A binder for this site on a flavin reductase family protein from Chloroflexota had to cover a mixed surface, where aromatic side chains lay among acidic groups and loops with exposed backbone. Covering nonpolar surface is generally favorable, but burying a polar group has a cost unless it finds a partner.

Target sequence: MDSQVFKNIMSRWLTGISVITTNYEGEIQGFTANSFASVSIDPFLISMSVGKTLYAGDLIQKSGTFAINILTKDQAEWGKLFAGFYSDRENRFENIVYSTTKSGNPILPGVFAWMDCRIYQTVDVGASTLILGEVTDGSFSVEGEPLAYFHRQWGHFVADE

Starting design, a 90-residue minibinder: GFTPAQRRMLRFFVEQLREFVDSDEFREAQAAAEASEDGEYKEAMLEFLRVAREIKAVGGEPSEALLARLLALTQNPIVTRSYFNPQLLG

Predicted structure:
Amino acid sequence: MDSQVFKNIMSRWLTGISVITTNYEGEIQGFTANSFASVSIDPFLISMSVGKTLYAGDLIQKSGTFAINILTKDQAEWGKLFAGFYSDRENRFENIVYSTTKSGNPILPGVFAWMDCRIYQTVDVGASTLILGEVTDGSFSVEGEPLAYFHRQWGHFVADE
Amino acid sequence: GFTPAQRRMLRFFVEQLREFVDSDEFREAQAAAEASEDGEYKEAMLEFLRVAREIKAVGGEPSEALLARLLALTQNPIVTRSYFNPQLLG
């Protein structure tokens, strides 16, 4: 199976969209991810897969902490920005008035939910690192709809009922 | 010059690119870029692959000019989606 077939298979897996943020010695970084999954409720663990060529992933490992910003359907522009869709300036955060967690990690305004995490464990999985994060803080909005990603398209969820 | 944060990032990519040049992924990227009919994609990716080769060939500290070319590539959306941030979405 070549990598294009694998990517085509995975494009059929509906996901939410998050922006992962970190702060290492005052340098903030962020990237868009959809590999986020719940792993355990005791302790509170999540997982994400991070490519070894991703600079923000290197900073997460150095920092030992990161935040997960789960986007609403109205925040697709942030999903695209942190995924590298635009001709980028040096600082993707320059036009965003973010708040920070106790760990110093950026939280984007008005997100559907967020969690602050410390690295629990990492596992070398070839081209990627699987990062398990222990959730140390978080909040959610009671209103709103998630940003969805399906078949490489940005959308929203519509319940069948 | 480069800010301390930029220099940290550039050193990270220099190390990654030296391994990348020796990989099957590099050869596949070269073939795909050469075969592409999208001129903008082809131009950006071939420049990226040239910079990667030059970084490998230097063997030591790359020149400031070579690092400036690398920095520009980290900000190019075609290259970012293809290499620097390819984990976007499964």
């Amino acid at each position: 199976m070549d990598s294009q077939v694998f990517k085509n298979i995975m494009s059929r897996w509906l996901t939410g969209i998050s922006v992962i943020t970190t702060n290492y010695e005052g340098e903030i970084q962020g990237f868009t991810a959809n590999s986020f999954a719940s792993v355990s409720i005791d302790p509170f663990l999540i997982s994400m897969s991070v490519g070894k060529t991703l600079y923000a992933g290197d900073l997460i490992q150095k920092s030992g902490t990161f935040a997960i910003n789960i986007l609403t359907k109205d925040q697709a522009e942030w999903g695209k920005l942190f995924a590298g869709f635009y001709s980028d300036r040096e600082n993707r955060f320059e036009n965003i008035v973010y708040s920070t967690t106790k760990s110093g990690n950026p939280i984007l305004p008005g997100v559907f939910a967020w969690m602050d995490c410390r690295i629990y464990q990492t596992v070398d999985v070839g081209a990627s690192t699987l990062i398990l994060g222990e959730v140390t803080d978080g909040s959610f909005s009671v209103e709103g709809e998630p940003l969805a990603y399906f078949h490489r398209q940005w959308g929203h969820f519509v319940a069948d009922e | 010059g480069f800010t301390p944060a930029q220099r940290r990032m550039l050193r990270f990519f220099v190390e990654q690119l030296r391994e990348f040049v020796d990989s099957d992924e590099f050869r596949e990227a070269q073939a795909a870029a050469e075969a592409s009919e999208d001129g903008e994609y082809k131009e950006a990716m071939l420049e990226f692959l040239r910079v990667a080769r030059e970084i490998k060939a230097v063997g030591g500290e790359p020149s400031e000019a070579l690092l400036a070319r690398l920095l520009a590539l980290t900000q190019n959306p075609i290259v970012t989606r293809s290499y620097f941030n390819p984990q976007l979405l499964g």

All structures and binding effects here were computed from predicted interfaces, and none was measured.

At the start, the binder's first helix lay against target residues Thr53 to Tyr55, with binder Arg8 forming salt bridges to target Glu25 and Glu27. Its fourth and fifth helices met the target loop from Gly84 to Asp88, and its tail reached target Phe85 and Trp154. Each step made substitutions in the working design, the best binder so far, and was judged against it.

Step 1 combined Q75D and F84Y, and predicted binding was about unchanged. In the fourth helix, Asp75 hydrogen-bonded to the backbone of target Asp88 and Arg89, but brought like charge near Asp88, perhaps offsetting any benefit. Tyr84, like the phenylalanine, only grazed target Thr53 and Leu54. Neither was kept.

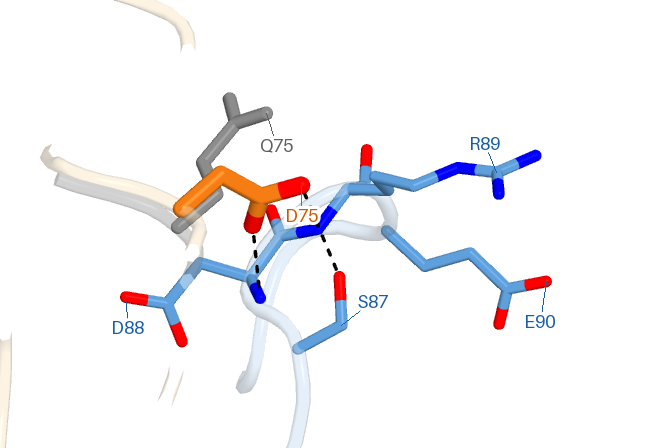
Q75D beside target Ser87 to Glu90, with the old side chain gray, the new one orange and target residues blue. Each close-up shows one of several predicted models, with close polar atoms joined by dashes; some don't hold up in repeat predictions, and the text doesn't count them.

Step 2, F12V with N85Q, was strongly disfavored by the calculation. Binder Phe12 had covered target Thr53, Leu54, Tyr55 and Asp58, while Asn85 in the tail had rested on target Leu54 and bonded to the backbone of Phe82. The variant could not be placed reliably, so its contacts were unknown, and either substitution could have been responsible.

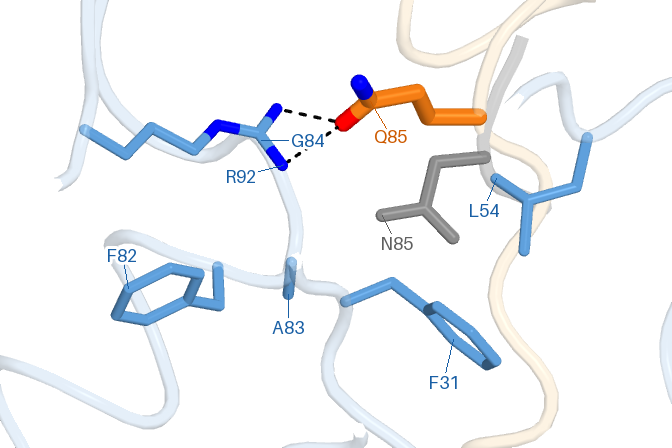
N85Q with target Phe31, Leu54, Phe82 and Ala83.

Step 3 introduced F13Y and T80V, which came out ahead in the prediction. Binder Tyr13 preserved the ring's contact with target Tyr55 and added a hydrogen bond to that residue's backbone, plausibly a good use of the hydroxyl. Val80 in the fifth helix remained marginal to the interface, and binder Arg8 lost its packing against target Tyr24 and Tyr55. Both substitutions entered the working design, their contributions unseparated.

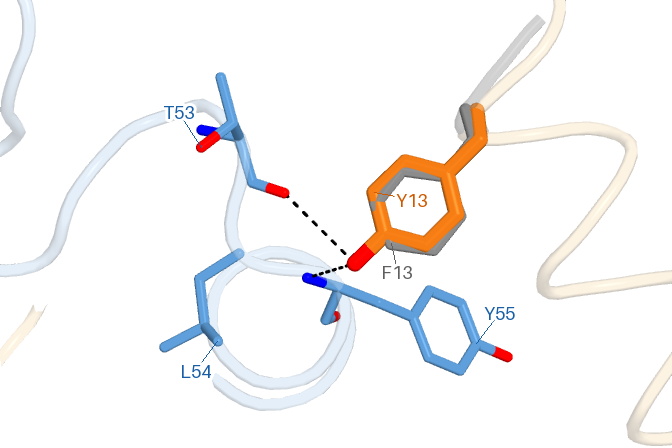
F13Y beside target Thr53, Leu54 and Tyr55.

In step 4, L71Y scored level with the working design. The leucine, in the fourth helix, had no consistent target contact, whereas the tyrosine reached target Glu90. Touching more surface was apparently not enough, and leucine stayed.

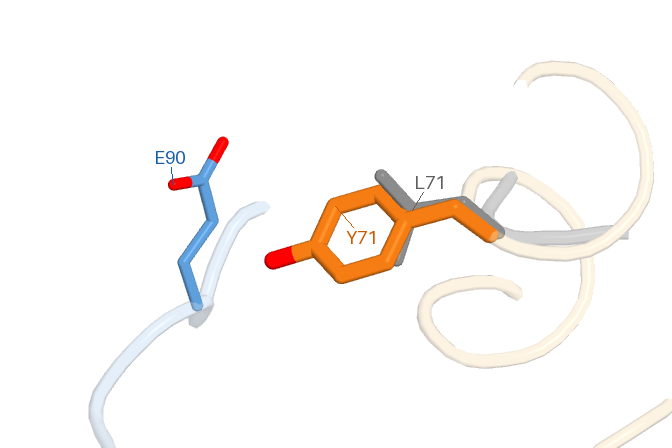
L71Y and target Glu90.

Step 5, F26Y, made no clear difference to predicted binding. Neither ring at this second-helix position engaged the target, so the hydroxyl had no evident partner there. It was not retained.

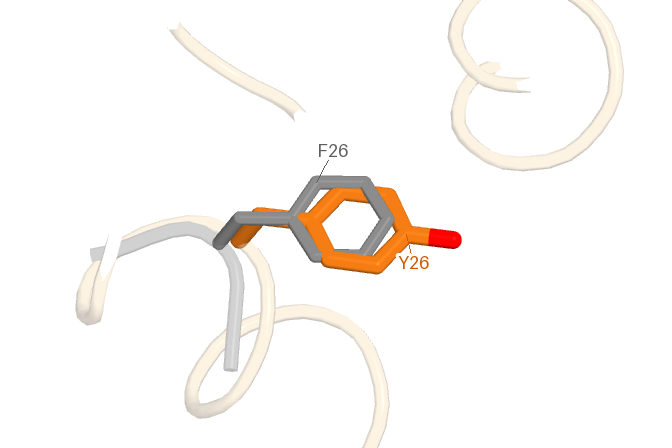
F26Y, with no target residue near enough to draw.

With R81D and N85I in step 6, predicted binding was much weaker. In the fifth helix, Arg81 had lain against target Phe85, a contact the short aspartate lost. Ile85 touched target Ala83, but its side chain could not hydrogen-bond to the Phe82 backbone. Binder Pro77 also lost target Phe85 and Tyr86, suggesting a wider loosening. The pair was discarded.

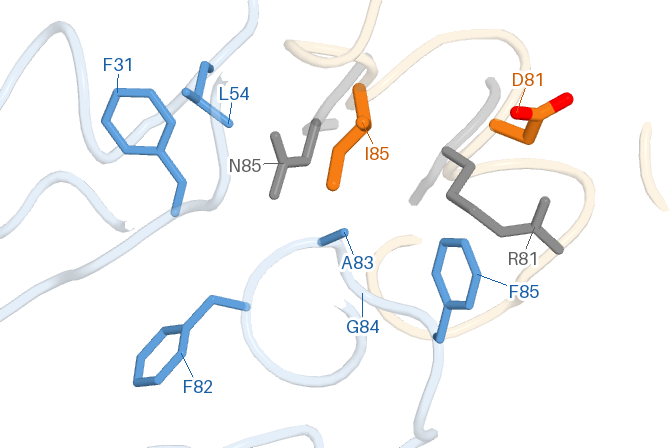
N85I and R81D near target Leu54 and Phe82 to Phe85.

Step 7, Q16R with P77S, was predicted to bind more tightly. In the first helix, Gln16 had only brushed target Lys52 and Thr53, while the longer arginine bonded to the Lys52 backbone. Ser77 kept the proline's contacts with target Phe85 to Ser87 and added hydrogen bonds to Ser87, one involving backbone. Unlike proline, serine offers a hydroxyl and an amide hydrogen. Either substitution could have helped, and both were carried forward.

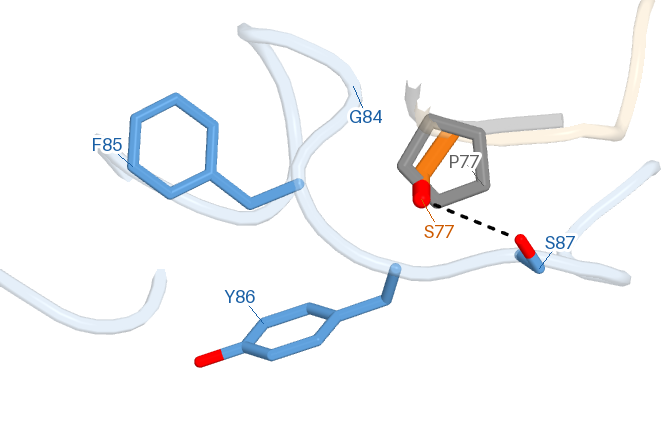
P77S against target Gly84 to Ser87.

Step 8 paired M9F with N85G and scored below the working design. Binder Phe9 lay on target Tyr55 as methionine had, but Gly85 lost the bond to target Phe82 and most contact with Leu54. Binder Gln87 also lost its bond to the backbone of target Ser49. A less well anchored tail was a plausible cause, though M9F could not be excluded. Both were dropped.

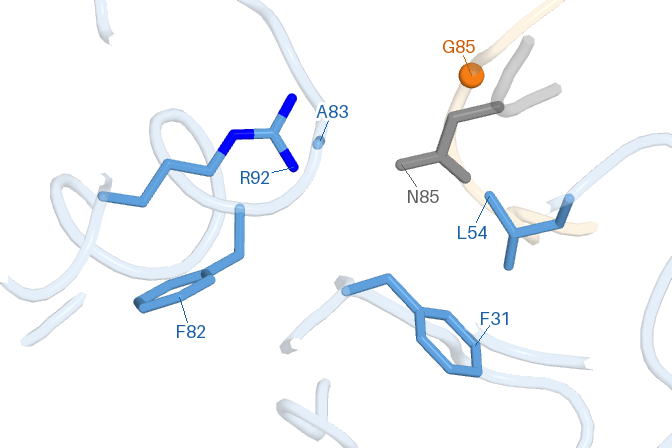
N85G with target Phe31, Leu54, Phe82 and Ala83.

In step 9, Q75K and P86S left the prediction essentially where it was. Binder Lys75 retained the main-chain bond to target Asp88 and added a salt bridge to Glu90, while Ser86 lost the proline's faint contact with target Thr53. Exposed salt bridges often yield little, because water competes for the charges. Neither was adopted.

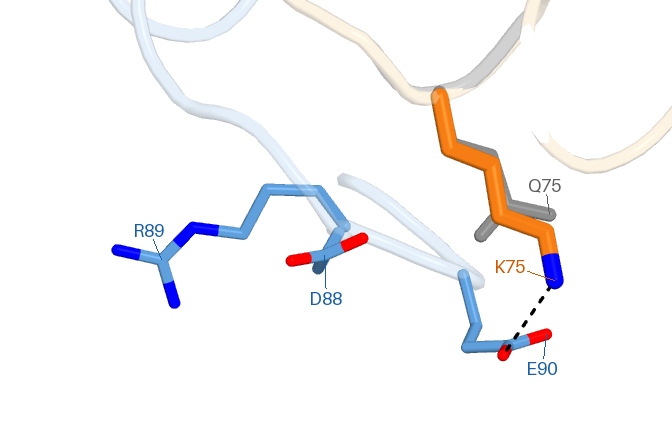
Q75K near target Asp88, Arg89 and Glu90.

Step 10 tried L71Y on the updated working design, with no appreciable change in predicted binding. The tyrosine again reached target Glu90. Binder Gln75 gained bonds to nearby target backbone, while binder Gln6 and Tyr13 lost theirs to target Glu90 and Tyr55. Leucine remained.

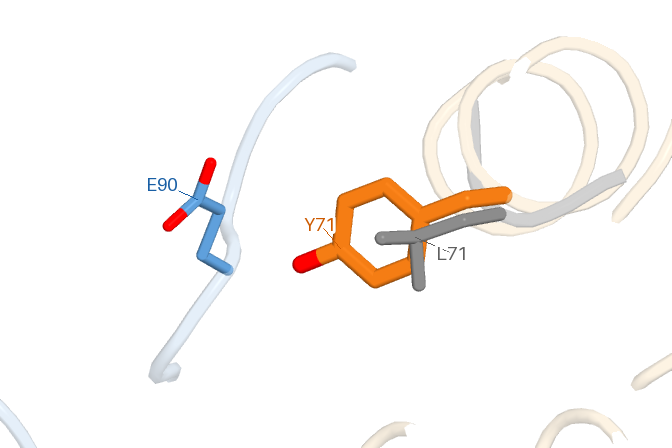
L71Y next to target Glu90.

Step 11, R81P with L88G, came out far behind in the prediction. Binder Leu88 had nestled among target Asn34, Phe85, Tyr149 and Trp154, and glycine left that largely aromatic patch uncovered. Pro81 gave up the arginine's contacts with target Gly84 and Phe85 and may have distorted its helix. Either could explain the result, and neither was kept.

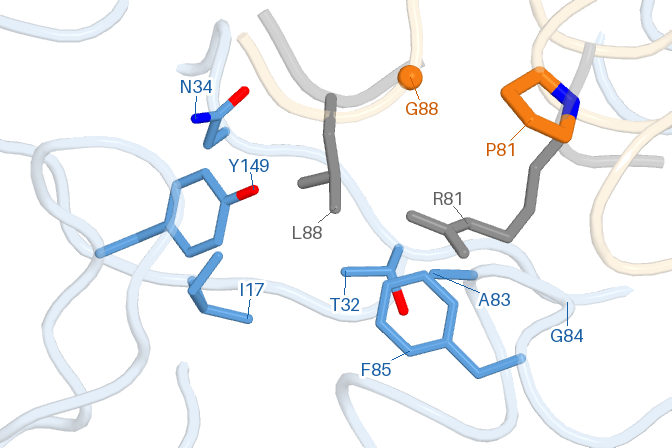
L88G and R81P with target Asn34, Gly84, Phe85 and Tyr149.

The calculation was indifferent to Q6G in step 12. Glycine removed a hydrogen bond from the first helix to target Glu90. Binder Tyr13 and Arg16 also lost bonds, while Ser77 found new partners on the target backbone, suggesting that these polar contacts could trade off. Glutamine stayed.

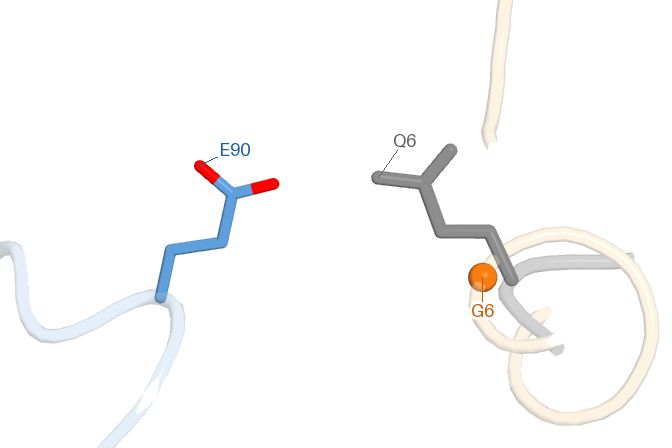
Q6G and target Glu90.

Step 13 brought R8L and P86Y, and the design was predicted to bind far more weakly. Binder Arg8 had packed against target Tyr24 and Tyr55 while pairing with Glu27. Leucine, shorter and uncharged, scarcely reached this patch. Tyr86 found no lasting contact, and binder Ser77 lost some hold on the target loop. Losing arginine was a plausible but unisolated cause, and both were set aside.

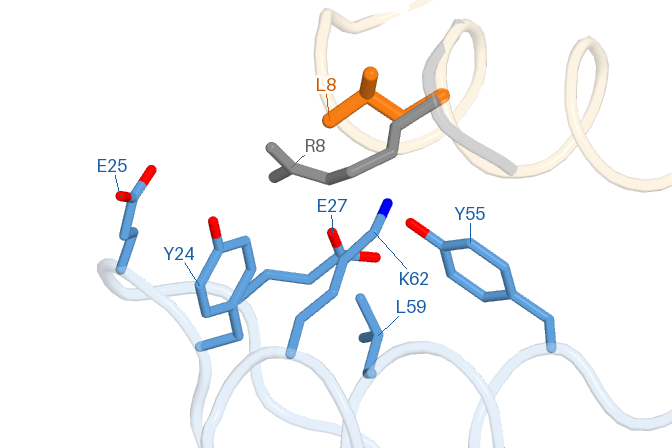
R8L among target Tyr24, Glu25, Glu27 and Tyr55.

Step 14, R8I with Q87A, scored far below the working design. Binder Ile8 still touched target Tyr55 but lost Tyr24 and the salt bridge. Ala87 gave up the glutamine's packing on target Phe31, Val50 and Leu54 and its bonds to the Ser49 and Gly51 backbone. With two distant patches altered, the cause was ambiguous. Neither was retained.

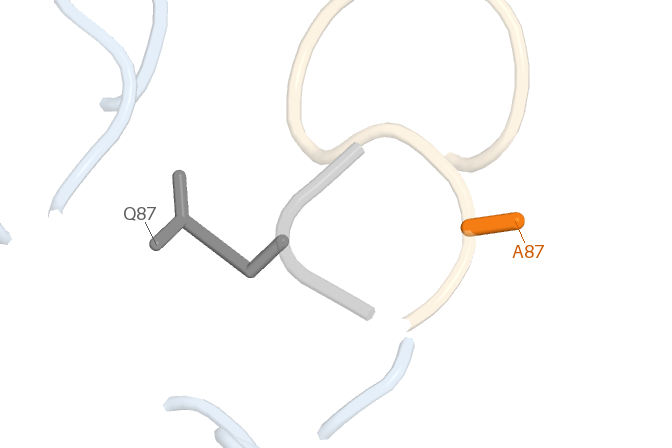
Q87A, with the old binder overlaid on the new pose and no target residue near enough to draw.

For L89V in step 15, predicted binding held steady. This tail residue exchanged contact with target Ser35 for Met10 and kept its backbone bond to target Asn34, which needs no particular side chain. Leucine was left in place.

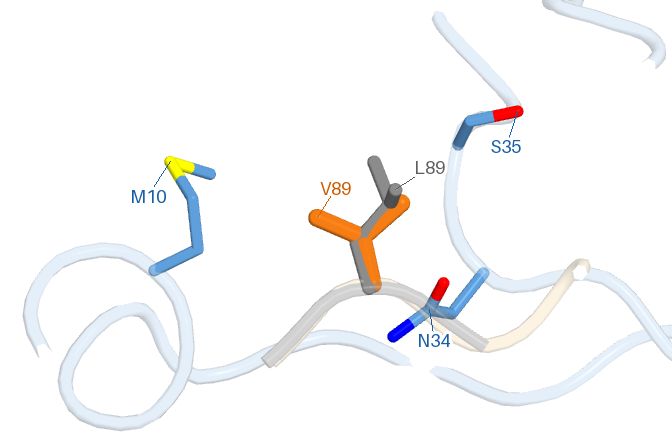
L89V with target Met10, Asn34 and Ser35.

Step 16, Q87R, scored about the same as the working design. Arginine lost the glutamine's contacts and only skimmed target Gly51 and Ser128, while binder Phe84 gained a backbone bond to target Thr53. Glutamine stayed but appeared replaceable, which pointed tentatively toward Arg8 as the costlier loss in step 14.

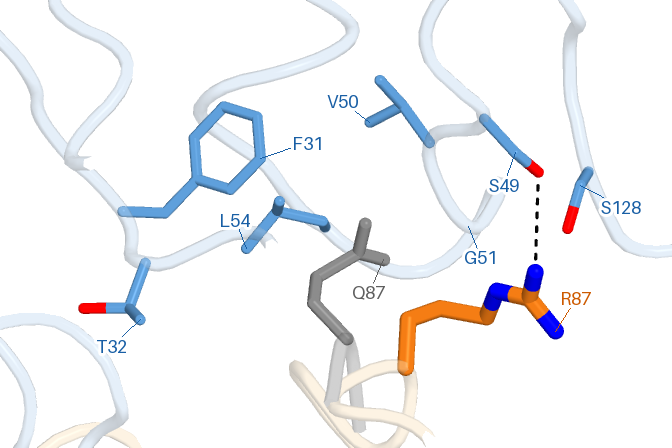
Q87R near target Ser49, Val50, Gly51, Leu54 and Ser128.

In step 17, F84M was favored by the calculation. Both side chains, in the fifth helix, made only glancing contact with target Thr53 and Leu54, so direct contacts did not explain the gain. Binder Arg8 gained a salt bridge to target Glu25, and binder Tyr13 a bond to the target Thr53 backbone, so flexible methionine perhaps let the helices settle differently. It was kept.

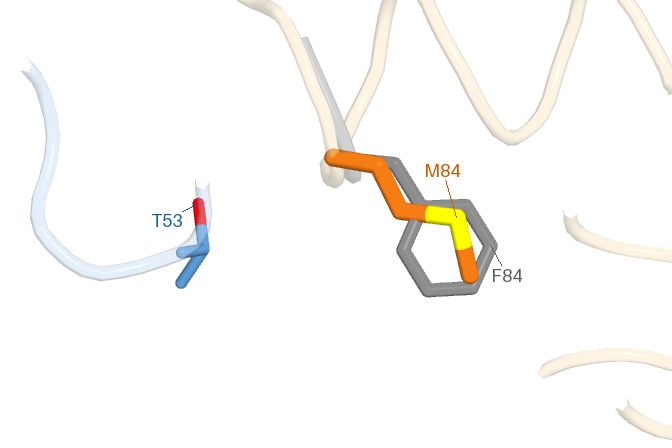
F84M beside target Thr53.

The best design therefore carried F13Y, Q16R, P77S, T80V and F84M. It scored far above the start, with a confidently predicted interface.

Final design: GFTPAQRRMLRFYVERLREFVDSDEFREAQAAAEASEDGEYKEAMLEFLRVAREIKAVGGEPSEALLARLLALTQNSIVVRSYMNPQLLG

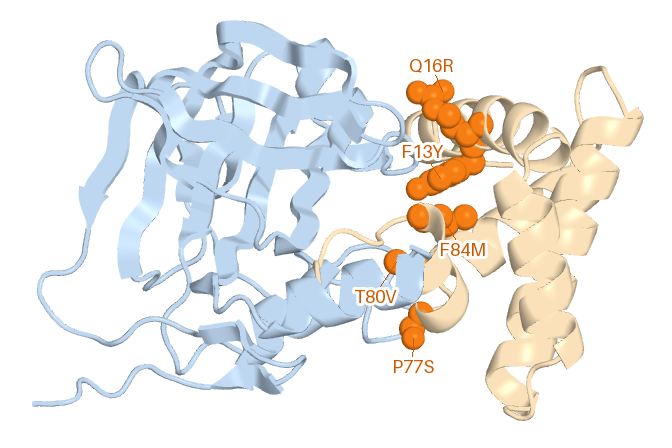
The final complex, with the target pale blue, the binder pale orange and side chains that differ from the start as orange spheres.

The predictions favored a binder with a long cationic side chain at position 8, between the target's tyrosines and glutamates, and aromatic rings at 12 and 13 against target Tyr55. Along the fifth helix and tail, they favored retaining binder Arg81 against target Phe85, the small amide of Asn85 beside the target Phe82 backbone, and hydrophobic Leu88 in the aromatic patch. Improved designs offered hydrogen bonds to the target's exposed loops through binder Tyr13, Arg16 and Ser77. These assignments were inferences from paired substitutions, and only methionine at 84 was shown to improve the prediction alone.

Extra contacts with target Glu90 brought no clear predicted gain, and binder positions 6, 26, 87 and 89 tolerated the single substitutions tried. The calculations argued against combinations that removed the charge at 8, shrank 12 or 88, or replaced Arg81 or Asn85.